The target is a bacterial polymerase beta nucleotidyltransferase domain-containing protein.

Target sequence: MTPQHYPEDQLKADILSIAKKHFDLLTTKIFIFGSRATDKGDDRSDIDLGIESNPPISLDSLQKFKEELDNLNTLYTIDVVNFNQVSSEFNKVASQKKIYLN

Starting nanobody, numbered sequentially along the chain: EVQLQESGGGLVQAGGSLRLSCAASGRTSSINTIGWFRQAPGKEREFVAEINWIDGSTYYADSVKGRFTISRDNAKNTVYLQMNSLKPEDTAVYYCAADSVEKKSGFYWGQGTQVTVSS

Every structure and binding outcome described here is a computational prediction, with no measurement behind it.

## Step 1: CDR3 at 104, 105 and 107

With arginine in place of Lys104, alanine in place of Ser105 and tyrosine in place of Phe107, the nanobody is predicted to bind less tightly than the current lead, here the starting design. Neither settles into a reliable position on the target, so contacts cannot explain the difference.

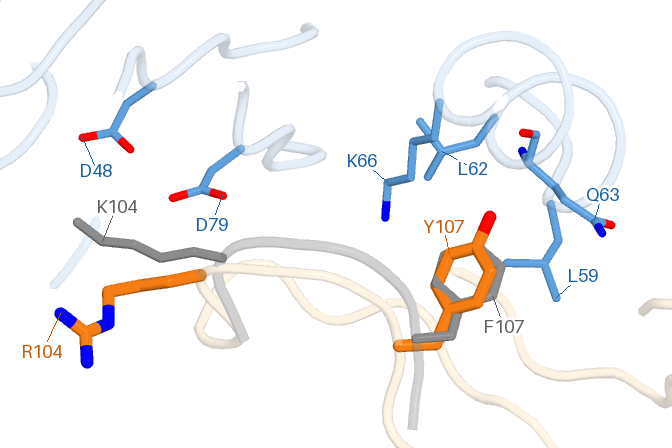
Binder Arg104 and Tyr107 with target Asp48, Leu62, Lys66 and Asp79; old side chains are gray, new ones orange and target residues blue. In every panel, a dashed line is a polar contact in that particular model; some don't hold up in repeat predictions, and the text doesn't count them.

## Step 2: CDR2 and the CDR3 base

Isoleucine in place of Tyr59 with proline in place of Ala97 is likely detrimental to predicted binding. The docking remains uncertain. Proline could strain the strand entering CDR3, but its effect is not isolated.

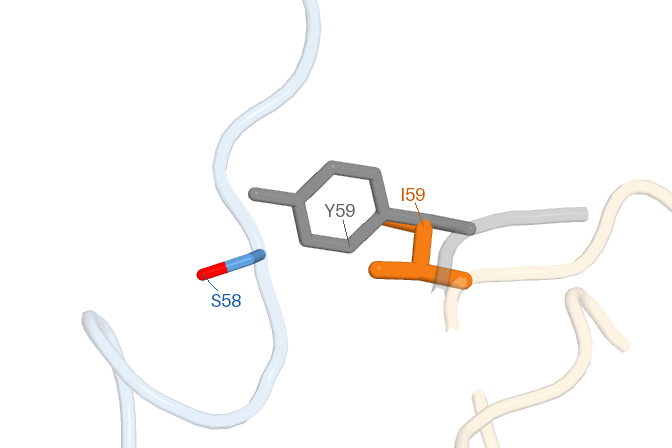
Isoleucine in place of binder Tyr59, with target Ser58.

## Step 3: Position 104

Predicted binding is impaired with histidine in place of Lys104. A long, charged CDR3 side chain becomes a mostly neutral ring, but there is no dependable model of what either touches.

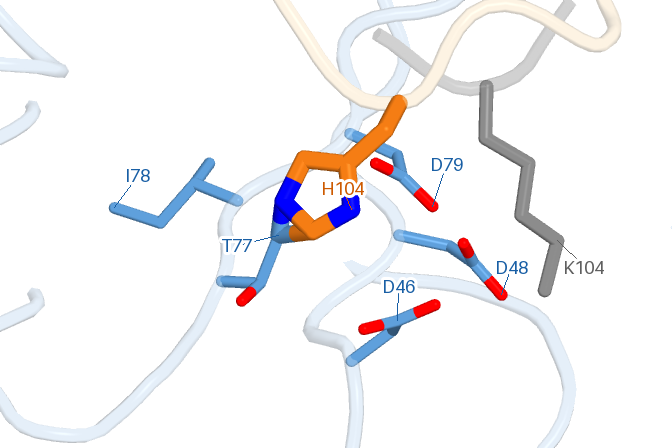
Histidine in place of binder Lys104, with target Asp46, Asp48, Thr77 and Asp79.

## Step 4: Polar residues across the loops

Put simply, aspartate in place of Asn32, leucine in place of Asn52 and asparagine in place of Asp99 should make the modelled binder stick less tightly. These changes touch all three CDRs, yet the interface stays unresolved.

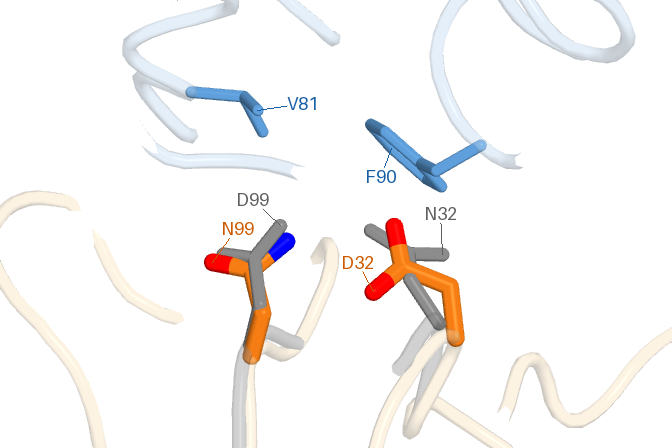
Binder Asp32 and Asn99 with target Val81 and Phe90, the old binder overlaid on the new pose.

## Step 5: CDR3 at 99, 101 and 107

Isoleucine in place of Asp99, tyrosine in place of Val101 and aspartate in place of Phe107 likely lose to the current lead on predicted binding. Moving the negative charge along CDR3 produces no trustworthy pose.

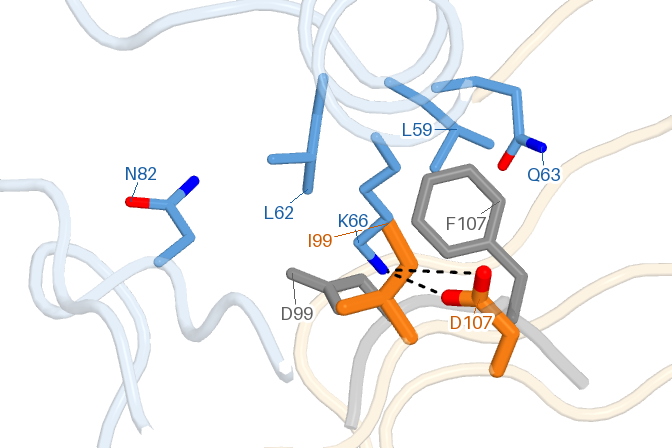
Binder Ile99 and Asp107 with target Leu59, Leu62, Gln63 and Lys66.

## Step 6: Position 33

Taken alone, glutamate in place of Thr33 is predicted to bind less tightly than the current lead. CDR1 gains length and charge at this side chain, with no reliable contacts to explain the loss.

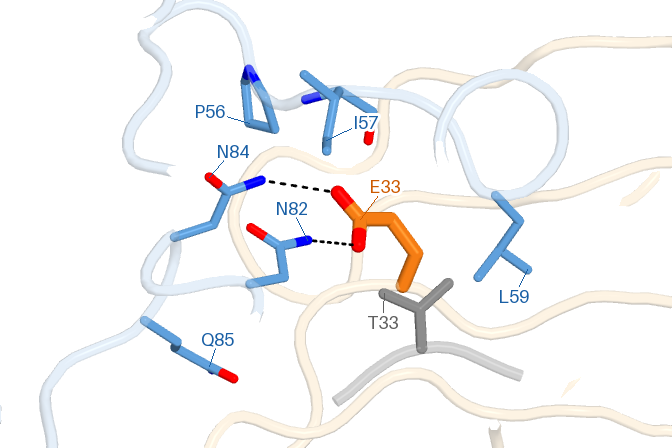
Glutamate in place of binder Thr33, with target Leu59, Asn82 and Gln85.

## Step 7: Positions 34 and 99

Asparagine in place of Ile34 with glutamate in place of Asp99 is expected to be detrimental to binding. Placement is still uncertain. Position 34, ending CDR1, usually faces a nanobody's core, which may not suit a polar amide.

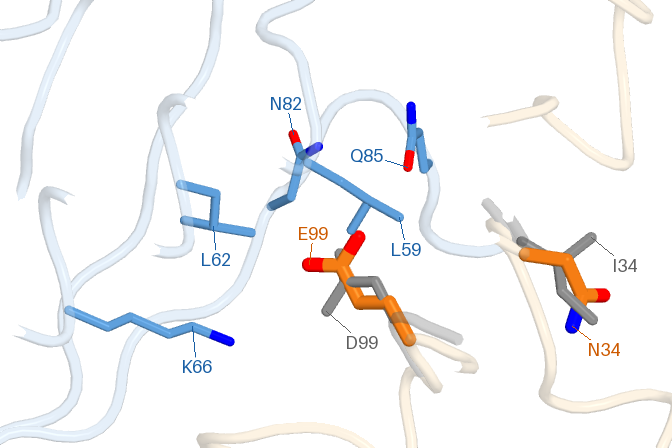
Binder Asn34 and Glu99 with target Leu59, Leu62 and Lys66.

## Step 8: Position 34

Computed binding is impaired with methionine in place of Ile34. No clear pose emerges. Since methionine is also hydrophobic, isoleucine's branched shape may matter here. The starting design remains the current lead.

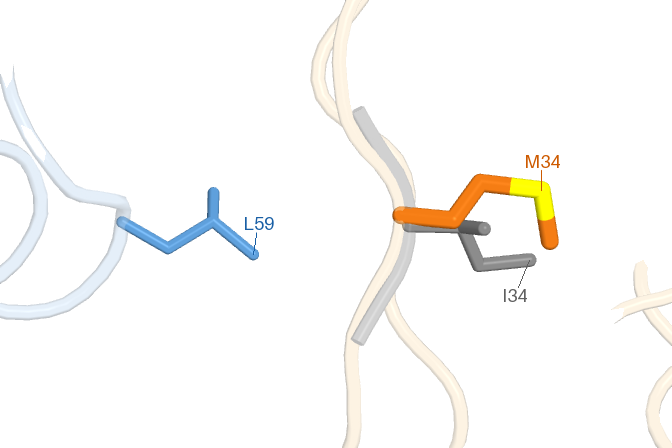
Methionine in place of binder Ile34, with target Leu59.

## Step 9: Position 54

Serine in place of Ile54 is predicted to make the binder stick more tightly, and it carries forward. The complex now has a definable interface, although Ser54, in CDR2, holds no consistent contact with the target. Removing a bulky hydrophobic group may let the loops seat, but contacts do not establish this.

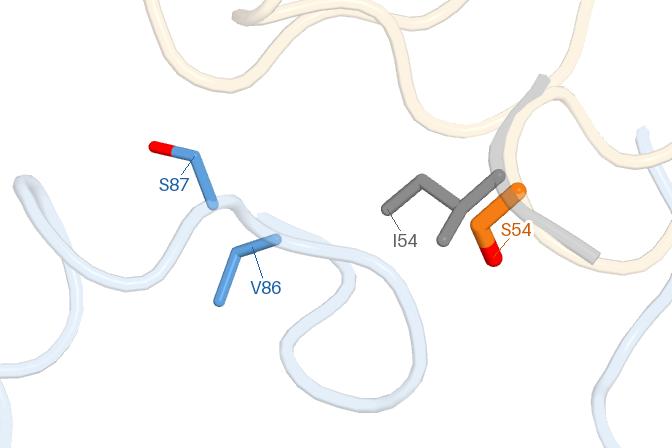
Serine in place of binder Ile54, with target Val86 and Ser87.

## Step 10: Positions 32, 59 and 101

Against the current lead, isoleucine in place of Asn32, glutamine in place of Tyr59 and leucine in place of Val101 likely win on predicted binding. All three carry forward.

In CDR1, Ile32 trades a hydrogen bond to the backbone of target Asn82 for packing against Gln85 and Val86. In CDR2, Gln59 bonds to the backbone of target Ile57, where tyrosine rested on Ser58. In CDR3, the longer Leu101 keeps target Phe90 and also reaches Val81, a good hydrophobic match.

The pose also shifts. Binder Glu50 and Asn52 gain hydrogen bonds to target Gln85, and framework Phe37 moves from target Gln63 to Asp60. Binder Lys104 loses its salt bridge to target Asp48, and Gly106 its backbone bond to Lys66. No single change can take the credit.

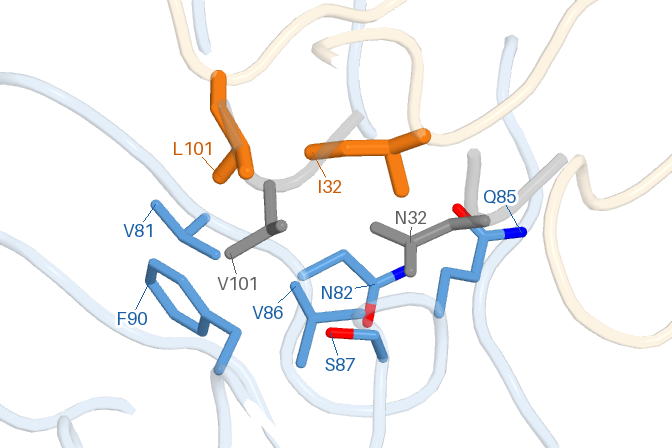
Binder Ile32 and Leu101 with target Val81, Gln85, Val86 and Phe90.

## Step 11: Positions 33, 104 and 105

The variant with aspartate in place of Thr33, aspartate in place of Lys104 and tryptophan in place of Ser105 is predicted to bind far less tightly than the current lead. Its docking becomes unreliable.

In the lead, Thr33 touches target Leu59 and bonds to Gln85, Lys104 forms salt bridges with target Asp46 and Asp79, and Ser105 bonds to target Asp70. Charge reversal beside two target aspartates is a plausible cause, though the other changes may contribute.

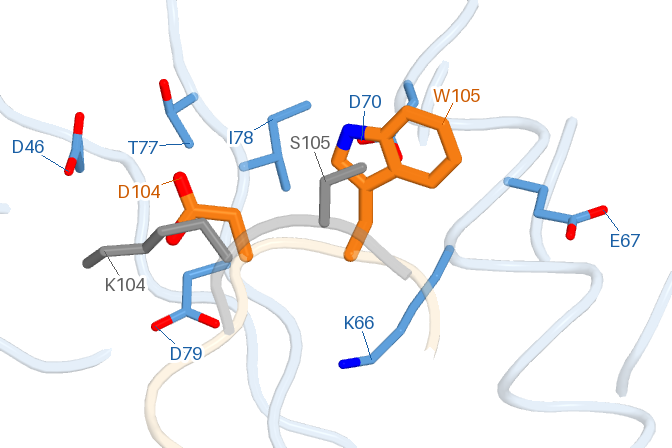
Binder Asp104 and Trp105 overlaid on the earlier pose, with target Asp46, Asp70 and Asp79.

## Step 12: Positions 32 and 50

Tyrosine in place of Ile32 with serine in place of Glu50 is expected to be severely detrimental to binding. Tyr32 actually extends its packing to target Val81 and Asn82 and bonds to the latter's backbone, while binder Trp109 gains target Gln63. Ser50, however, only rests against target Leu59, giving up glutamate's contact with Ser58 and its hydrogen bonds to Gln85 and the Leu59 backbone. The shortened CDR2 side chain may cost more than the new contacts repay.

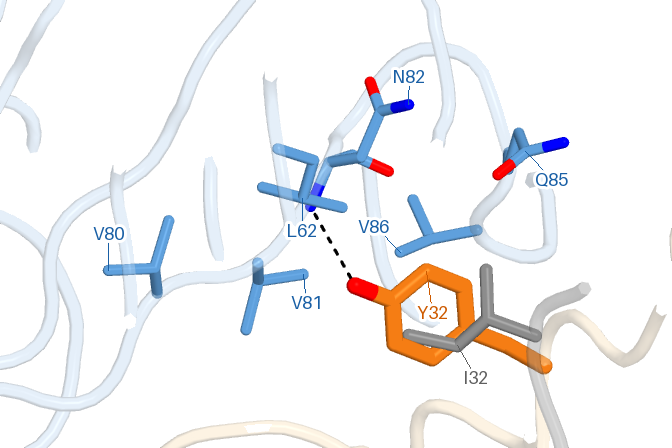
Tyrosine in place of binder Ile32, with target Val81, Asn82, Gln85 and Val86.

## Step 13: Positions 52 and 104

Predicted binding is improved with glycine in place of Asn52 and histidine in place of Lys104, and both carry forward. His104 gives up the salt bridges but still lies against the target strand at Thr77 and Asp79, hydrogen bonding to the latter.

Gly52 only grazes target Gln85, which loses its bonds to binder positions 33, 50 and 52 and gains one from binder Ser57. Binder Gln59 now also touches target Ser58, and Asp99 touches target Leu62. Histidine alone lost in step 3, so its value may depend on glycine or on the changes accepted since.

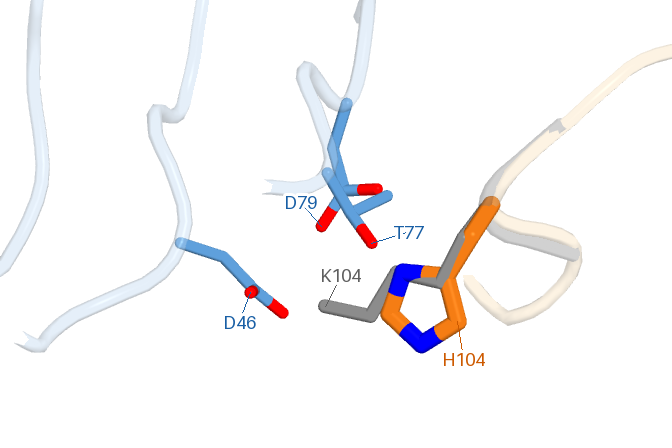
Histidine in place of binder Lys104, with target Asp46, Thr77 and Asp79.

## Step 14: Positions 55 and 99

Asparagine in place of Asp55 with glutamate in place of Asp99 should make the modelled binder stick much less tightly. In CDR2, Asn55 bonds to target Gln85, which aspartate only brushed. Glu99 stays against target Leu62 but exchanges the Lys66 salt bridge for a bond to the Asn82 backbone.

Binder Lys103 gains a salt bridge to target Asp48, while His104 lets go of target Asp79 and Gln59 of Ser58. The longer acid may displace CDR3 despite keeping its charge.

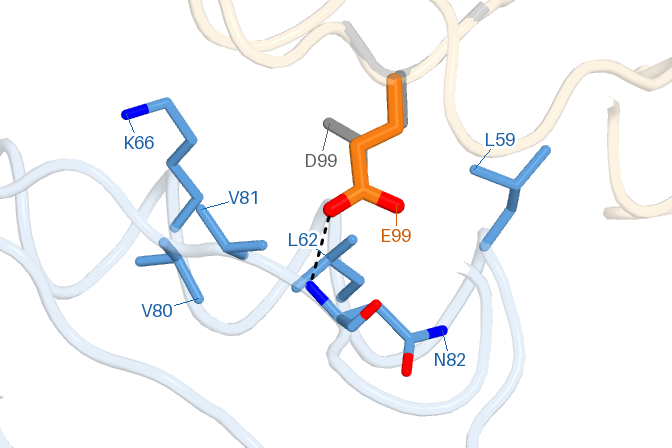
Glutamate in place of binder Asp99, with target Leu62, Lys66 and Asn82.

## Step 15: Positions 101 and 107

Phenylalanine in place of Leu101 with isoleucine in place of Phe107 likely loses to the current lead by a wide margin in predicted binding. Phe101 adds target Val86 to Val81 and Phe90. Ile107 keeps Leu59 and Gln63 on the target helix but no longer reaches Leu62 or Lys66. Binder Ser105 also releases target Asp70, and Gln59 releases Ser58. Isoleucine may cover the helix too poorly, or the new ring may crowd its site.

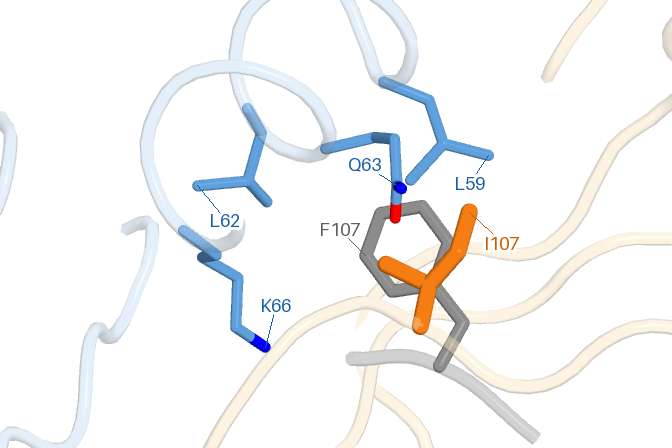
Isoleucine in place of binder Phe107, with target Leu59, Leu62, Gln63 and Lys66.

## Step 16: Position 105

Taken alone, asparagine in place of Ser105 is predicted to bind about as tightly as the current lead. Both small polar side chains hydrogen bond to target Asp70, which plausibly explains the tie. Serine stays.

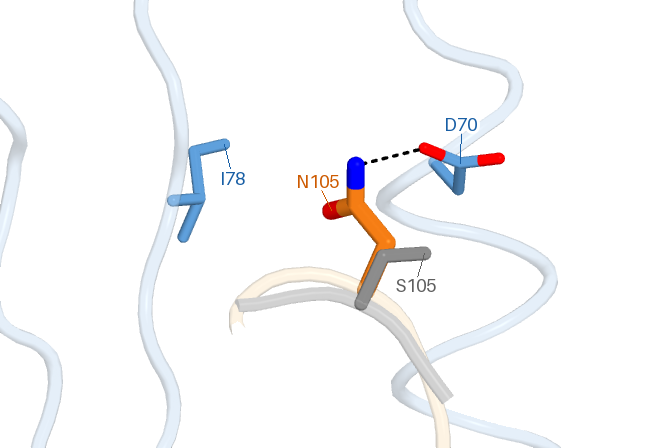
Asparagine in place of binder Ser105, with target Asp70 and Ile78.

## Step 17: Polarity at 101 and 107

Glutamine in place of Leu101 with serine in place of Phe107 is expected to be highly detrimental to binding. The model can no longer place the binder reliably. The likely reason is that polar groups replace both the leucine against target Val81 and Phe90 and the ring spanning the target helix.

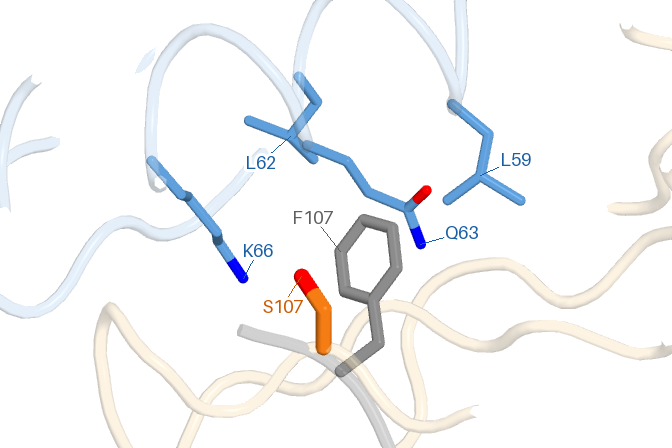
Serine in place of binder Phe107, with target Leu59, Leu62, Gln63 and Lys66.

## Step 18: Positions 55 and 105

Computed binding is improved with serine in place of Asp55 and tyrosine in place of Ser105, and both are kept. Tyr105 trades serine's bond to target Asp70 for packing against Leu69, Asp70 and Thr77 and a hydrogen bond to the Ile78 backbone. Its ring and hydroxyl thus link helix and strand.

Ser55 takes over the bond to target Gln85 from binder Ser57. Binder Ser54 now touches target Ser87, while Phe107 loses target Lys66. Tyrosine's broader contact is an appealing explanation, but neither change is tested alone.

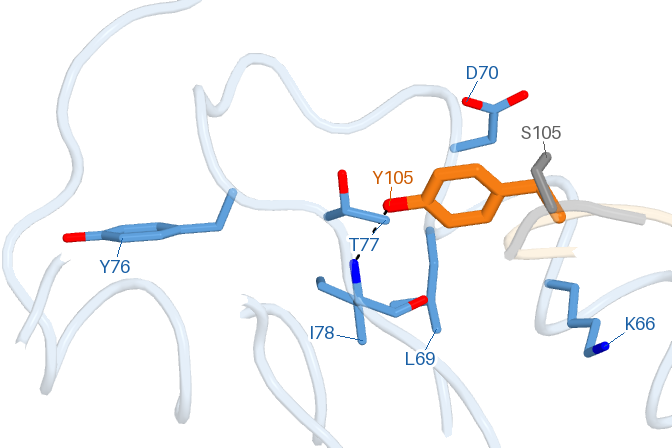
Tyrosine in place of binder Ser105, with target Leu69, Asp70, Thr77 and Ile78.

## What the predictions favor

The best design comes from step 18. It has a confidently modelled interface and far better predicted binding than the start.

Final sequence: EVQLQESGGGLVQAGGSLRLSCAASGRTSSIITIGWFRQAPGKEREFVAEIGWSSGSTQYADSVKGRFTISRDNAKNTVYLQMNSLKPEDTAVYYCAADSLEKHYGFYWGQGTQVTVSS

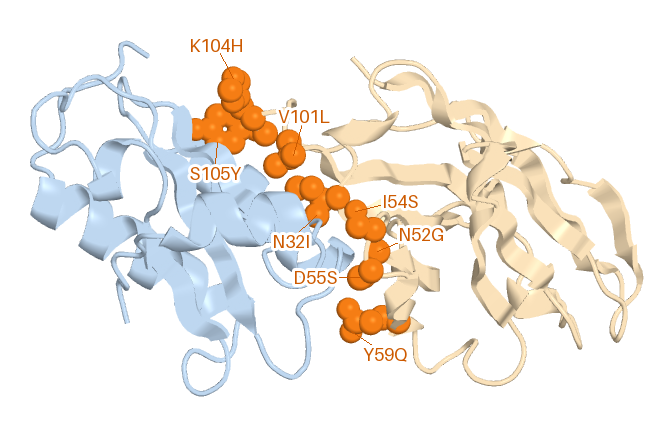
The final complex, with the target pale blue, the binder pale orange and side chains that differ from the start as orange spheres.

The predictions favor hydrophobic coverage of the target helix around Leu59, supplied by binder Phe107, Thr33 and framework Phe37 and Phe47. Binder Leu101 covers target Val81 and Phe90, and Ile32 rests on target Gln85.

Polar contacts frame this packing. Binder Glu50 and Gln59 reach the target backbone at Leu59 and Ile57, the short acid Asp99 pairs with target Lys66, and His104 bonds to target Asp79. Binder Tyr105 offers both a ring and a hydrogen bond beside target Leu69 and Ile78. Small residues are favored at binder positions 52, 54 and 55, near target Gln85 and Ser87.

The predictions argue against replacing binder Ile34 or placing glutamate at 33. With less certainty, because these changes come in combinations, they disfavor an acid at 104, a shortened Glu50, any tested substitute for Asp99 or Phe107, and an aromatic or polar residue at 101. Extra contacts at one position do not ensure better predicted binding when established ones are lost elsewhere.